# Mutating a minibinder against a DUF3606 domain-containing protein

The binder covers a long helical surface of its target, a DUF3606 domain-containing protein from Pseudomonadota. Leucines, isoleucines and valines make much of that surface hydrophobic, with asparagines and charged side chains lying among them. The 79-residue minibinder meets it mainly through its first and third helices.

Target sequence: MTEKSQYDEVIDQIEAVRTKNNKNWMDILRLAFRHSPDEAAAILAEIYKEDRAVSDLTRQLTDRQS

Starting binder sequence: SNGMTLKEEDIMIAERLIREQPENEEAVELAKRFIAEVEKLDDEEEILQKLLAIAENVGKAFLRFEKKMIAEAFGLPLQ

Folding the sequences together gives this model.
């Protein structure tokens, strides 16, 4: 019997969400790139700016443990 | 292409999102609205503009959902 820590269960949940997001969003982006690569690239760049908000959230987790 | 029009591919991808990610209510609503709007359109340029808009809005909805899941899982306040 495998003992899975409560943190492993949380990380598995986060992984599952990110996998679904990557699969579906990447397919939308692939279609957009086929038809308008410059505009699709601008959208990708905009989303990377938003990704900093996720990084700030994970920094709170690090502060919580210290 | 694979023999499908841009319209047909857009609708197929959006329907898959609704089927696979029902827990992300924002993304599901965006996808449902997208399908309804695209079904009325015949002009490929108009359809492409809808695709570009949903690519951006769904990307943001996915990030917001990830932030919510992480915050709830670890008991952190949402920003």
């Amino acid at each position: 019997m495998t003992e899975k820590s409560q943190y492993d269960e949380v990380i598995d949940q986060i992984e599952a969400v990110r996998t679904k997001n990557n699969k579906n969003w990447m397919d939308i982006l692939r279609l957009a790139f086929r038809h308008s690569p410059d505009e699709a690239a601008a959208i990708l760049a905009e989303i990377y700016k938003e990704d900093r908000a996720v990084s700030d959230l994970t920094r709170q987790l690090t502060d919580r443990q210290s | 292409s694979n023999g499908m029009t841009l319209k047909e591919e857009d609708i197929m991808i959006a329907e898959r999102l609704i089927r696979e990610q029902p827990e992300n209510e924002e993304a599901v609503e965006l996808a449902k609205r997208f399908i309804a709007e695209v079904e009325k359109l015949d002009d490929e340029e108009e359809i492409l503009q809808k695709l570009l808009a949903i690519a951006e809005n769904v990307g943001k909805a996915f990030l917001r959902f990830e932030k919510k899941m992480i915050a709830e899982a670890f008991g952190l306040p949402l920003q």

All structures and effects on binding here come from computation, and none is measured. Each mutant is built on and compared with the template, meaning the best design so far. Mutations are always in the binder.

## The third helix and the target's asparagine patch

The first mutant, Leu63 to Ala with Pro77 to Ala, is predicted to be harmful. In the template, Leu63 on the third helix rests against the target's Ile47, Glu50 and Asp51, while Pro77 in the tail only grazes the target. Alanine would cover less surface than leucine, but the mutant has no reliable modelled complex, and neither mutation is tested alone.

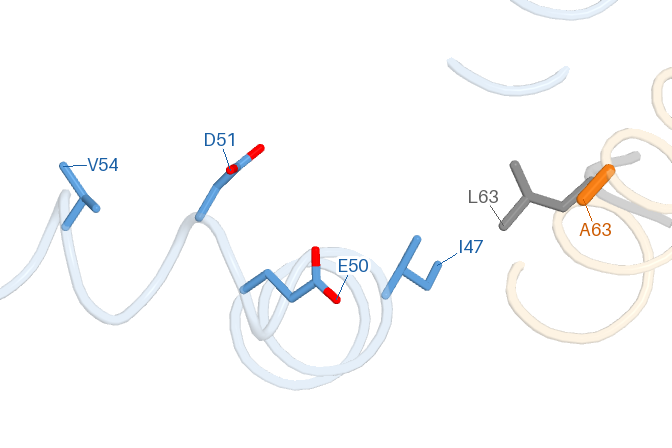
Leu63 to Ala, with the old side chain gray, the new one orange, and target residues Ile47, Glu50, Asp51 and Val54 blue. The close-ups each come from a single predicted structure, whose polar contacts are dashed; the discussion ignores those that don't recur across predictions.

Pairing Glu20 to Phe with Phe62 to Asn is also predicted to be harmful. Glu20, on the first helix, makes a salt bridge to the target's Lys23 and a hydrogen bond to its Asn24, neither of which a phenyl ring can supply. Phe62, on the third helix, lies against target Asn21, Asn24 and Trp25. Where the new side chains settle is uncertain.

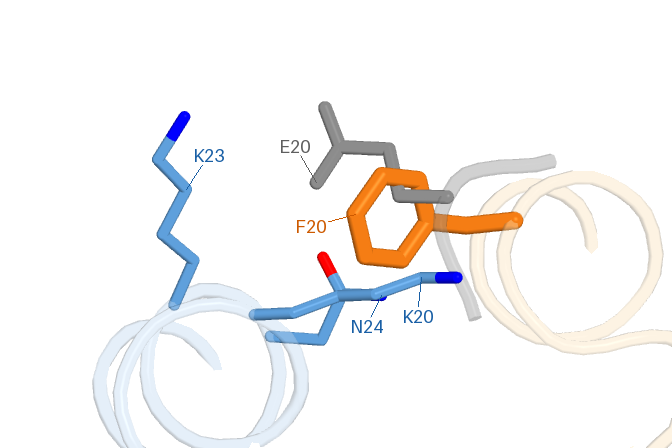
Glu20 to Phe beside the target's Lys20, Lys23 and Asn24.

For Phe62 to Met with Gly75 to Glu, the prediction is a harmful effect. A flexible chain replaces the ring next to target Trp25, and the tail loses a glycine that skims target Arg64. Without a dependable structure, either could be responsible.

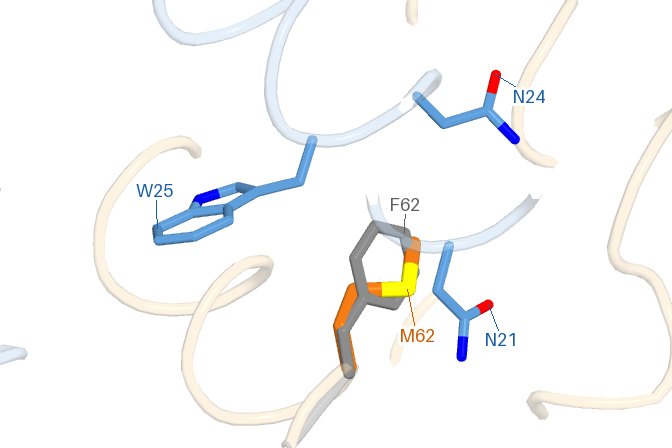
Phe62 to Met among target residues Asn21, Asn24 and Trp25.

Phe62 to Val, on its own, is predicted to be harmful. Valine is short and branches close to the backbone, so it may give up the ring's packing while offering the target's asparagines no polar partner. This is an inference, as the mutant cannot be placed with confidence.

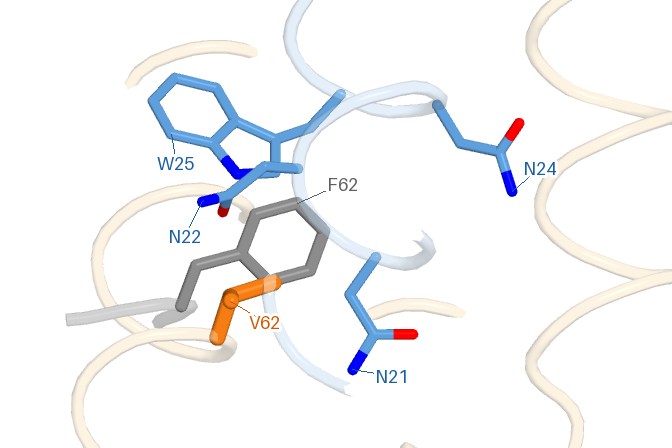
Phe62 to Val near the target's Asn21, Asn22, Asn24 and Trp25.

Changing Leu52 to Tyr and Glu56 to Ile together is expected to be harmful. Both original residues touch target Ile43 from the third helix. Isoleucine would remove a repulsion between Glu56 and target Glu46, so perhaps tyrosine's bulk or isoleucine's branching outweighs that relief. The model is too uncertain to say.

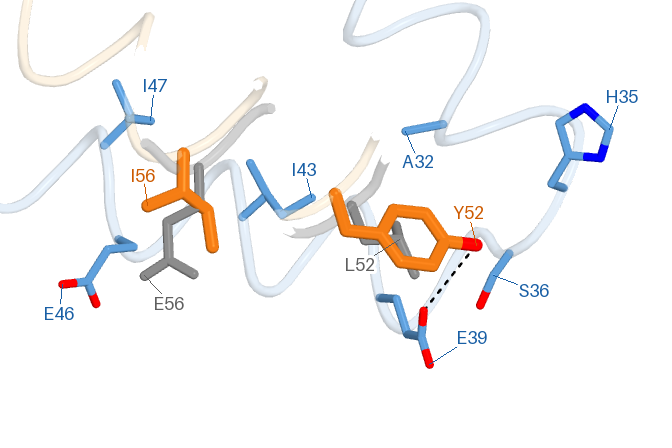
Leu52 to Tyr and Glu56 to Ile, with target residues including Glu39, Ile43 and Glu46.

Phe62 to Asn, on its own, is predicted to be helpful, and this mutant becomes the template. Asn62 gives up the packing on target Asn24 and Trp25, but stays against Asn21 and hydrogen-bonds to its backbone. The binder's Val58 gains contact with target Ile28, and its Gln21 shifts its packing from target Lys20 to Asn21. A small amide seems to suit this polar spot better than a hydrophobic group. The result also points to Phe20 as the liability in the earlier pair.

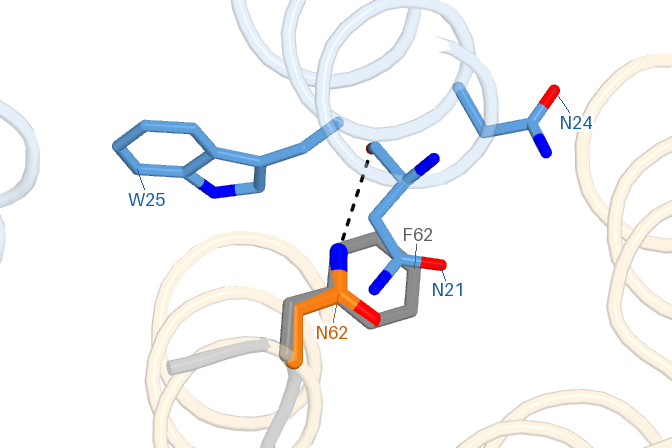
Phe62 to Asn facing the target's Asn21, Asn24 and Trp25.

## Polar contacts of both helices and the loop

Glu9 to Tyr combined with Glu20 to Trp is predicted to be very harmful. In the template, these first-helix glutamates form salt bridges with target Arg34 and Lys23, respectively. Neutral rings cannot replace those charge pairs, which may explain why no convincing complex emerges.

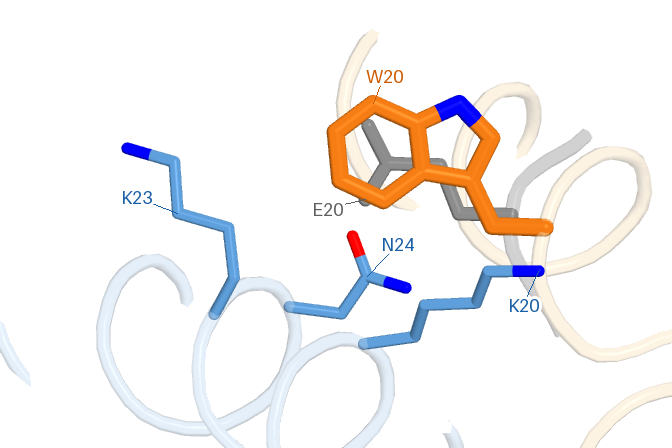
Glu20 to Trp next to target Lys20, Lys23 and Asn24.

A strongly harmful effect is predicted for Glu66 to Asp with Pro77 to Thr. Glu66 reaches from the third helix to form a salt bridge with target Arg18 and a hydrogen bond with target Asn21. Aspartate keeps the charge but is one carbon shorter and may fall short of them. The mutant's placement is unreliable, and losing the tail's proline could matter too.

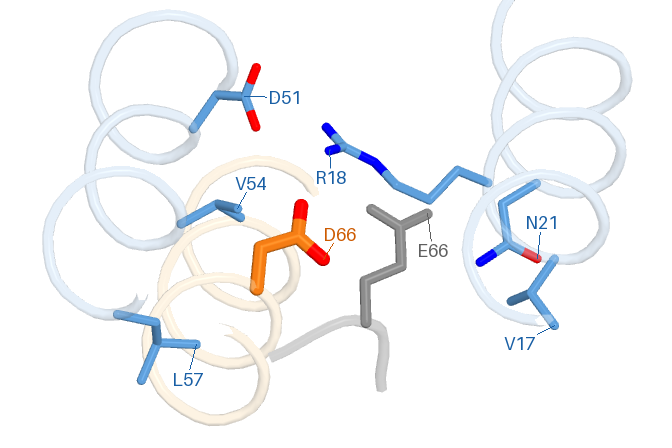
Glu66 to Asp, laid onto the template's pose, with target residues including Val17, Arg18 and Asn21.

The single mutation Gln21 to His is predicted to be very harmful. From the loop after the first helix, Gln21 hydrogen-bonds to both Asn21 and Asn24 of the target. Histidine is polar too, but its rigid ring probably cannot match that geometry, though there is no trustworthy structure to check.

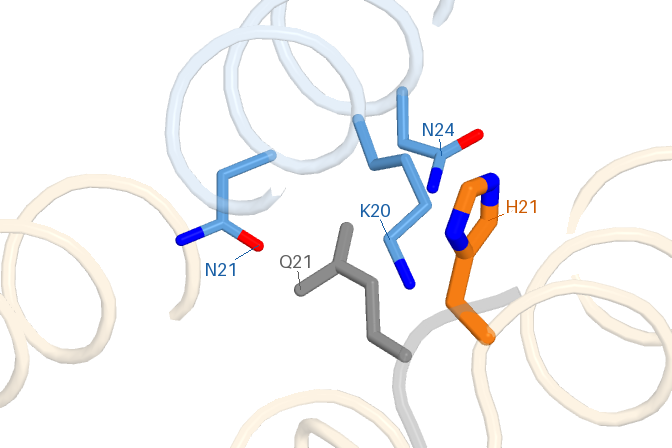
Gln21 to His, superimposed on the template's pose, near target Lys20, Asn21 and Asn24.

## The start of the third helix

Asp10 to Ser with Leu52 to Asn is predicted to be harmless, ranking about level with the template, which is kept. Position 10 only brushes target Leu31 with either side chain. Asn52 retains leucine's contacts with target Glu39 and Ile43, drops Ser36, and adds a hydrogen bond to Glu39, while the binder's Ile70 loses target Leu57. The gains and losses may simply cancel.

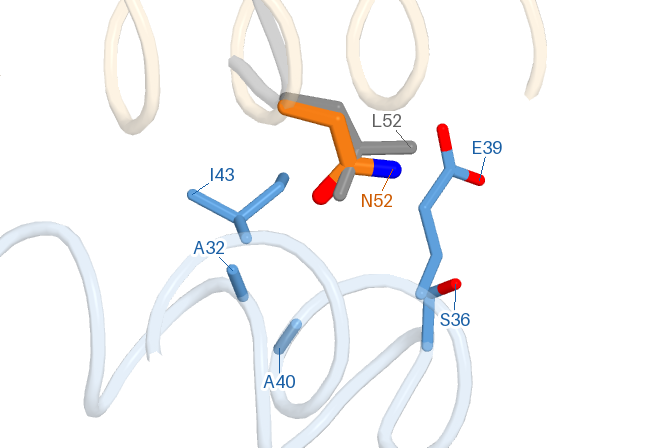
Leu52 to Asn amid target residues including Ser36, Glu39 and Ile43.

Swapping Leu48 to Met is predicted to be harmful. Both side chains sit against target His35 and Ser36, so the local contacts do not explain it. Farther away, the binder's Leu6 loses target Leu31 and its Glu23 loses a salt bridge to target Lys20, suggesting a small shift in how the binder sits.

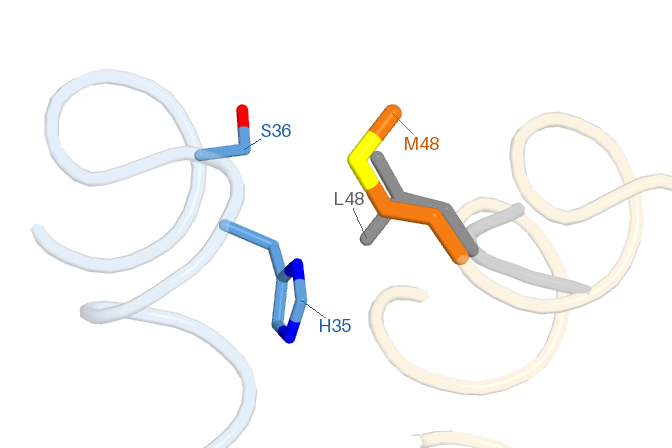
Leu48 to Met against the target's His35 and Ser36.

Together, Gln49 to Phe and Asn62 to Met are expected to be very harmful. Gln49 has only a glancing contact with target Glu39, whereas Asn62 supplies a hydrogen bond to the target backbone that methionine's side chain cannot. That loss is a plausible cause, but the mutations are not separated and the complex is unresolved.

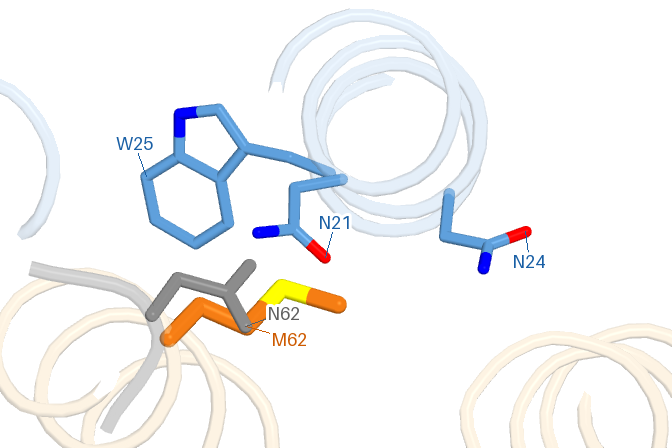
Asn62 to Met beside target Asn21, Asn24 and Trp25.

## The first helix and the loops

Glu9 to Arg plus Arg16 to Pro is predicted to be severely harmful. Arg9 would put a positive charge opposite target Arg34, the glutamate's former partner. Pro16 would remove a salt bridge to target Asp27 and a hydrogen bond to target Asn24, and proline tends to break helices. Any of these could account for the lack of a credible complex.

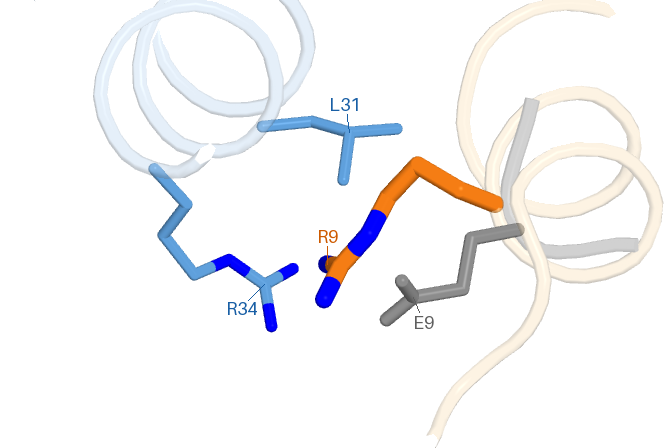
Glu9 to Arg, overlaid on the template's pose, with target Leu31 and Arg34.

With Lys60 to Val and Leu76 to Thr, the predicted effect is again very harmful. Lys60 lies along target Ile47 from the third helix, and Leu76 in the tail nestles against target Leu57, Leu61 and Arg64. Both replacements are shorter and would presumably cover less hydrophobic surface, although their positions cannot be modelled reliably.

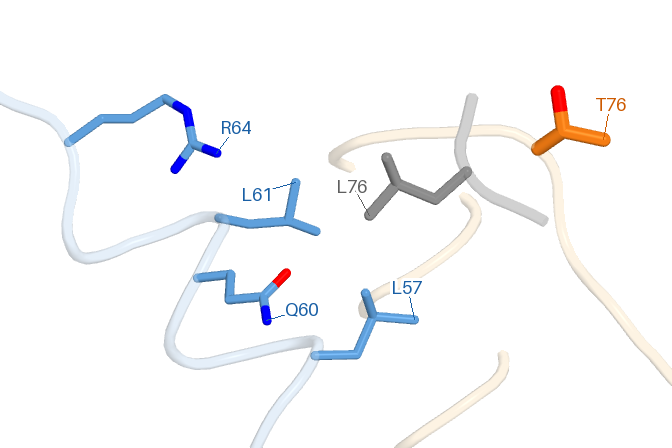
Leu76 to Thr by the target's Leu57, Gln60, Leu61 and Arg64.

Mutating Gln21 to Leu is predicted to be highly harmful. Leucine is close to glutamine in size, but its side chain cannot hydrogen-bond to target Asn21 or Asn24, and no firm binding arrangement is found. Taken with the histidine mutant, this suggests that the site needs glutamine's particular combination of reach and polarity.

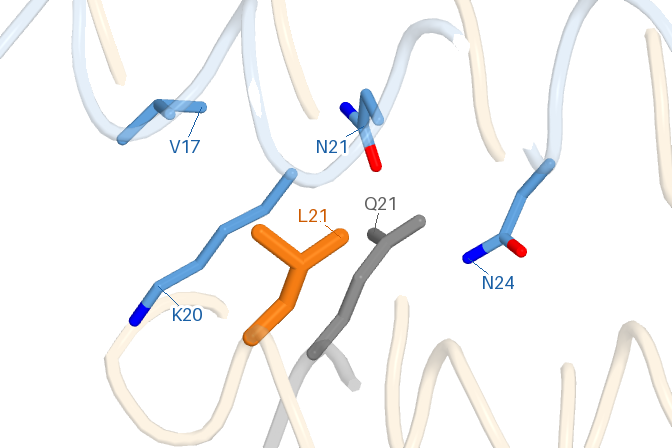
Gln21 to Leu near target Val17, Lys20, Asn21 and Asn24.

## Around the target's Ile28 and Ile43

Leu52 to Arg with Gly59 to Trp is predicted to be very harmful. Arginine could in principle pair with target Glu39, but would also bring charge up against target Ile43. Gly59, on the third helix, lies just within reach of target Trp25 and Ile47, where a tryptophan may have no room. Lacking a dependable complex, crowding remains a guess.

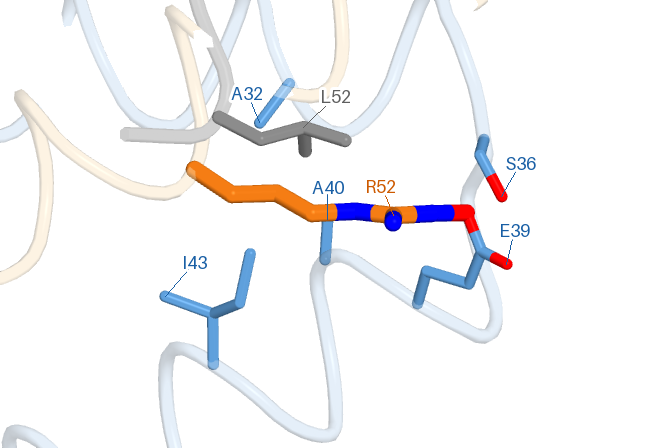
Leu52 to Arg with target residues including Ser36, Glu39 and Ile43.

Ile13 to Leu with Glu56 to Arg is predicted to be helpful, and both mutations enter the template. Leu13, on the first helix, keeps the contacts with target Ile28 and Leu31 and also reaches Asp27. Arg56 still touches target Ile43 and now forms a salt bridge with Glu46. Elsewhere, the binder's Lys67 and Phe74 pick up target Val54 and Ile14, respectively, while its Glu20 and Glu23 lose their salt bridges and its Val58 leaves target Ile28. Better packing and better charge matching are both plausible, and neither mutation can take the credit alone.

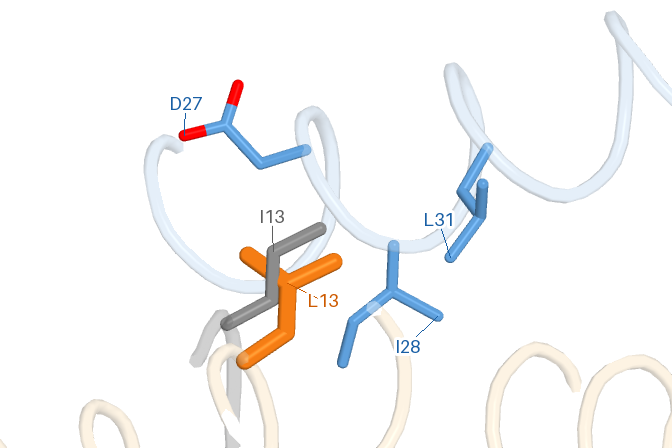
Ile13 to Leu against the target's Asp27, Ile28 and Leu31.

A helpful effect is also predicted for Asp10 to Gly with Ile54 to Phe, and both are carried forward. On the third helix, Ile54 hardly reaches target Ile28, whereas the larger Phe54 rests against it. The binder's Val58 regains that same residue, although its Ala55 and Lys67 lose target Ile43 and Val54. Position 10 stays marginal. Fuller burial of target Ile28 is the likeliest explanation, but a contribution from glycine is not excluded.

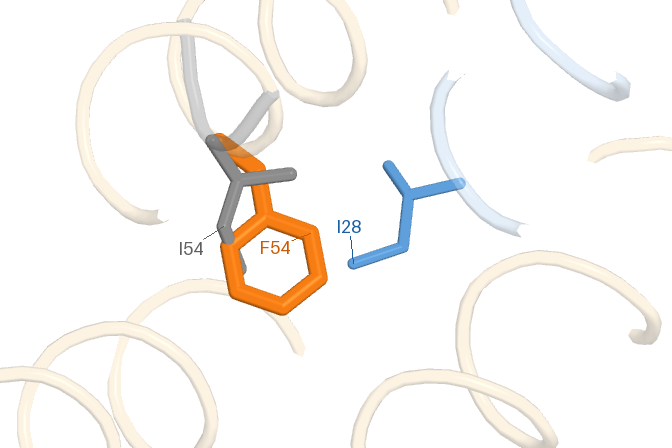
Ile54 to Phe next to the target's Ile28.

## The whole interface

The best design carries Asp10 to Gly, Ile13 to Leu, Ile54 to Phe, Glu56 to Arg and Phe62 to Asn. Its predicted binding is far better than that of the starting design, and its interface is modelled with confidence.

Final binder sequence: SNGMTLKEEGIMLAERLIREQPENEEAVELAKRFIAEVEKLDDEEEILQKLLAFARNVGKANLRFEKKMIAEAFGLPLQ

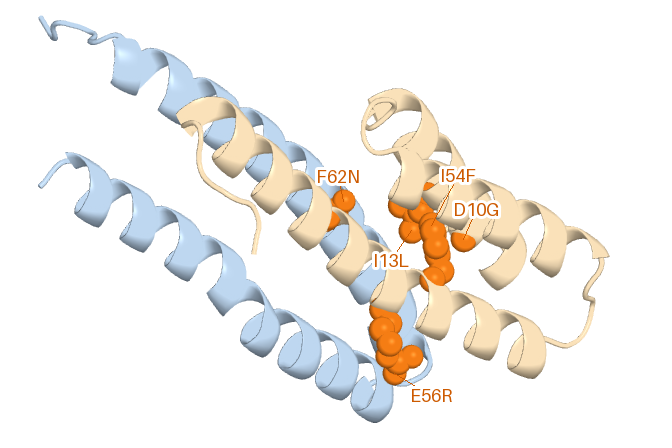
The final complex, with the target pale blue, the binder pale orange, and side chains that differ from the start as orange spheres.

The predictions favor hydrophobic cover along the target's helices. Binder Leu6, Leu13, Leu51, Phe54 and Val58 gather around target Ile28 and Leu31, binder Leu63 covers target Ile47, and binder Ile70, Phe74 and Leu76 cover the patch containing target Ile14, Leu57 and Leu61.

Around target Asn21 and Asn24, they favor hydrogen-bonding side chains, notably the binder's Gln21 and Asn62, with Glu20 alongside. Charges are best met by their opposites: binder Glu9, Arg16, Arg56 and Glu66 pair with target Arg34, Asp27, Glu46 and Arg18, respectively. Binder position 10 tolerates small residues, and position 52 accepts leucine or asparagine.

The clearest things to avoid in the binder are histidine or leucine at 21, valine at 62 and methionine at 48. With less certainty, since the evidence comes from paired mutations, the predictions also disfavor aromatic residues at 20, bulky ones at 52 or 59, shorter ones at 60, 63, 66 or 76, losing the negative charge at 9, and proline within the first helix.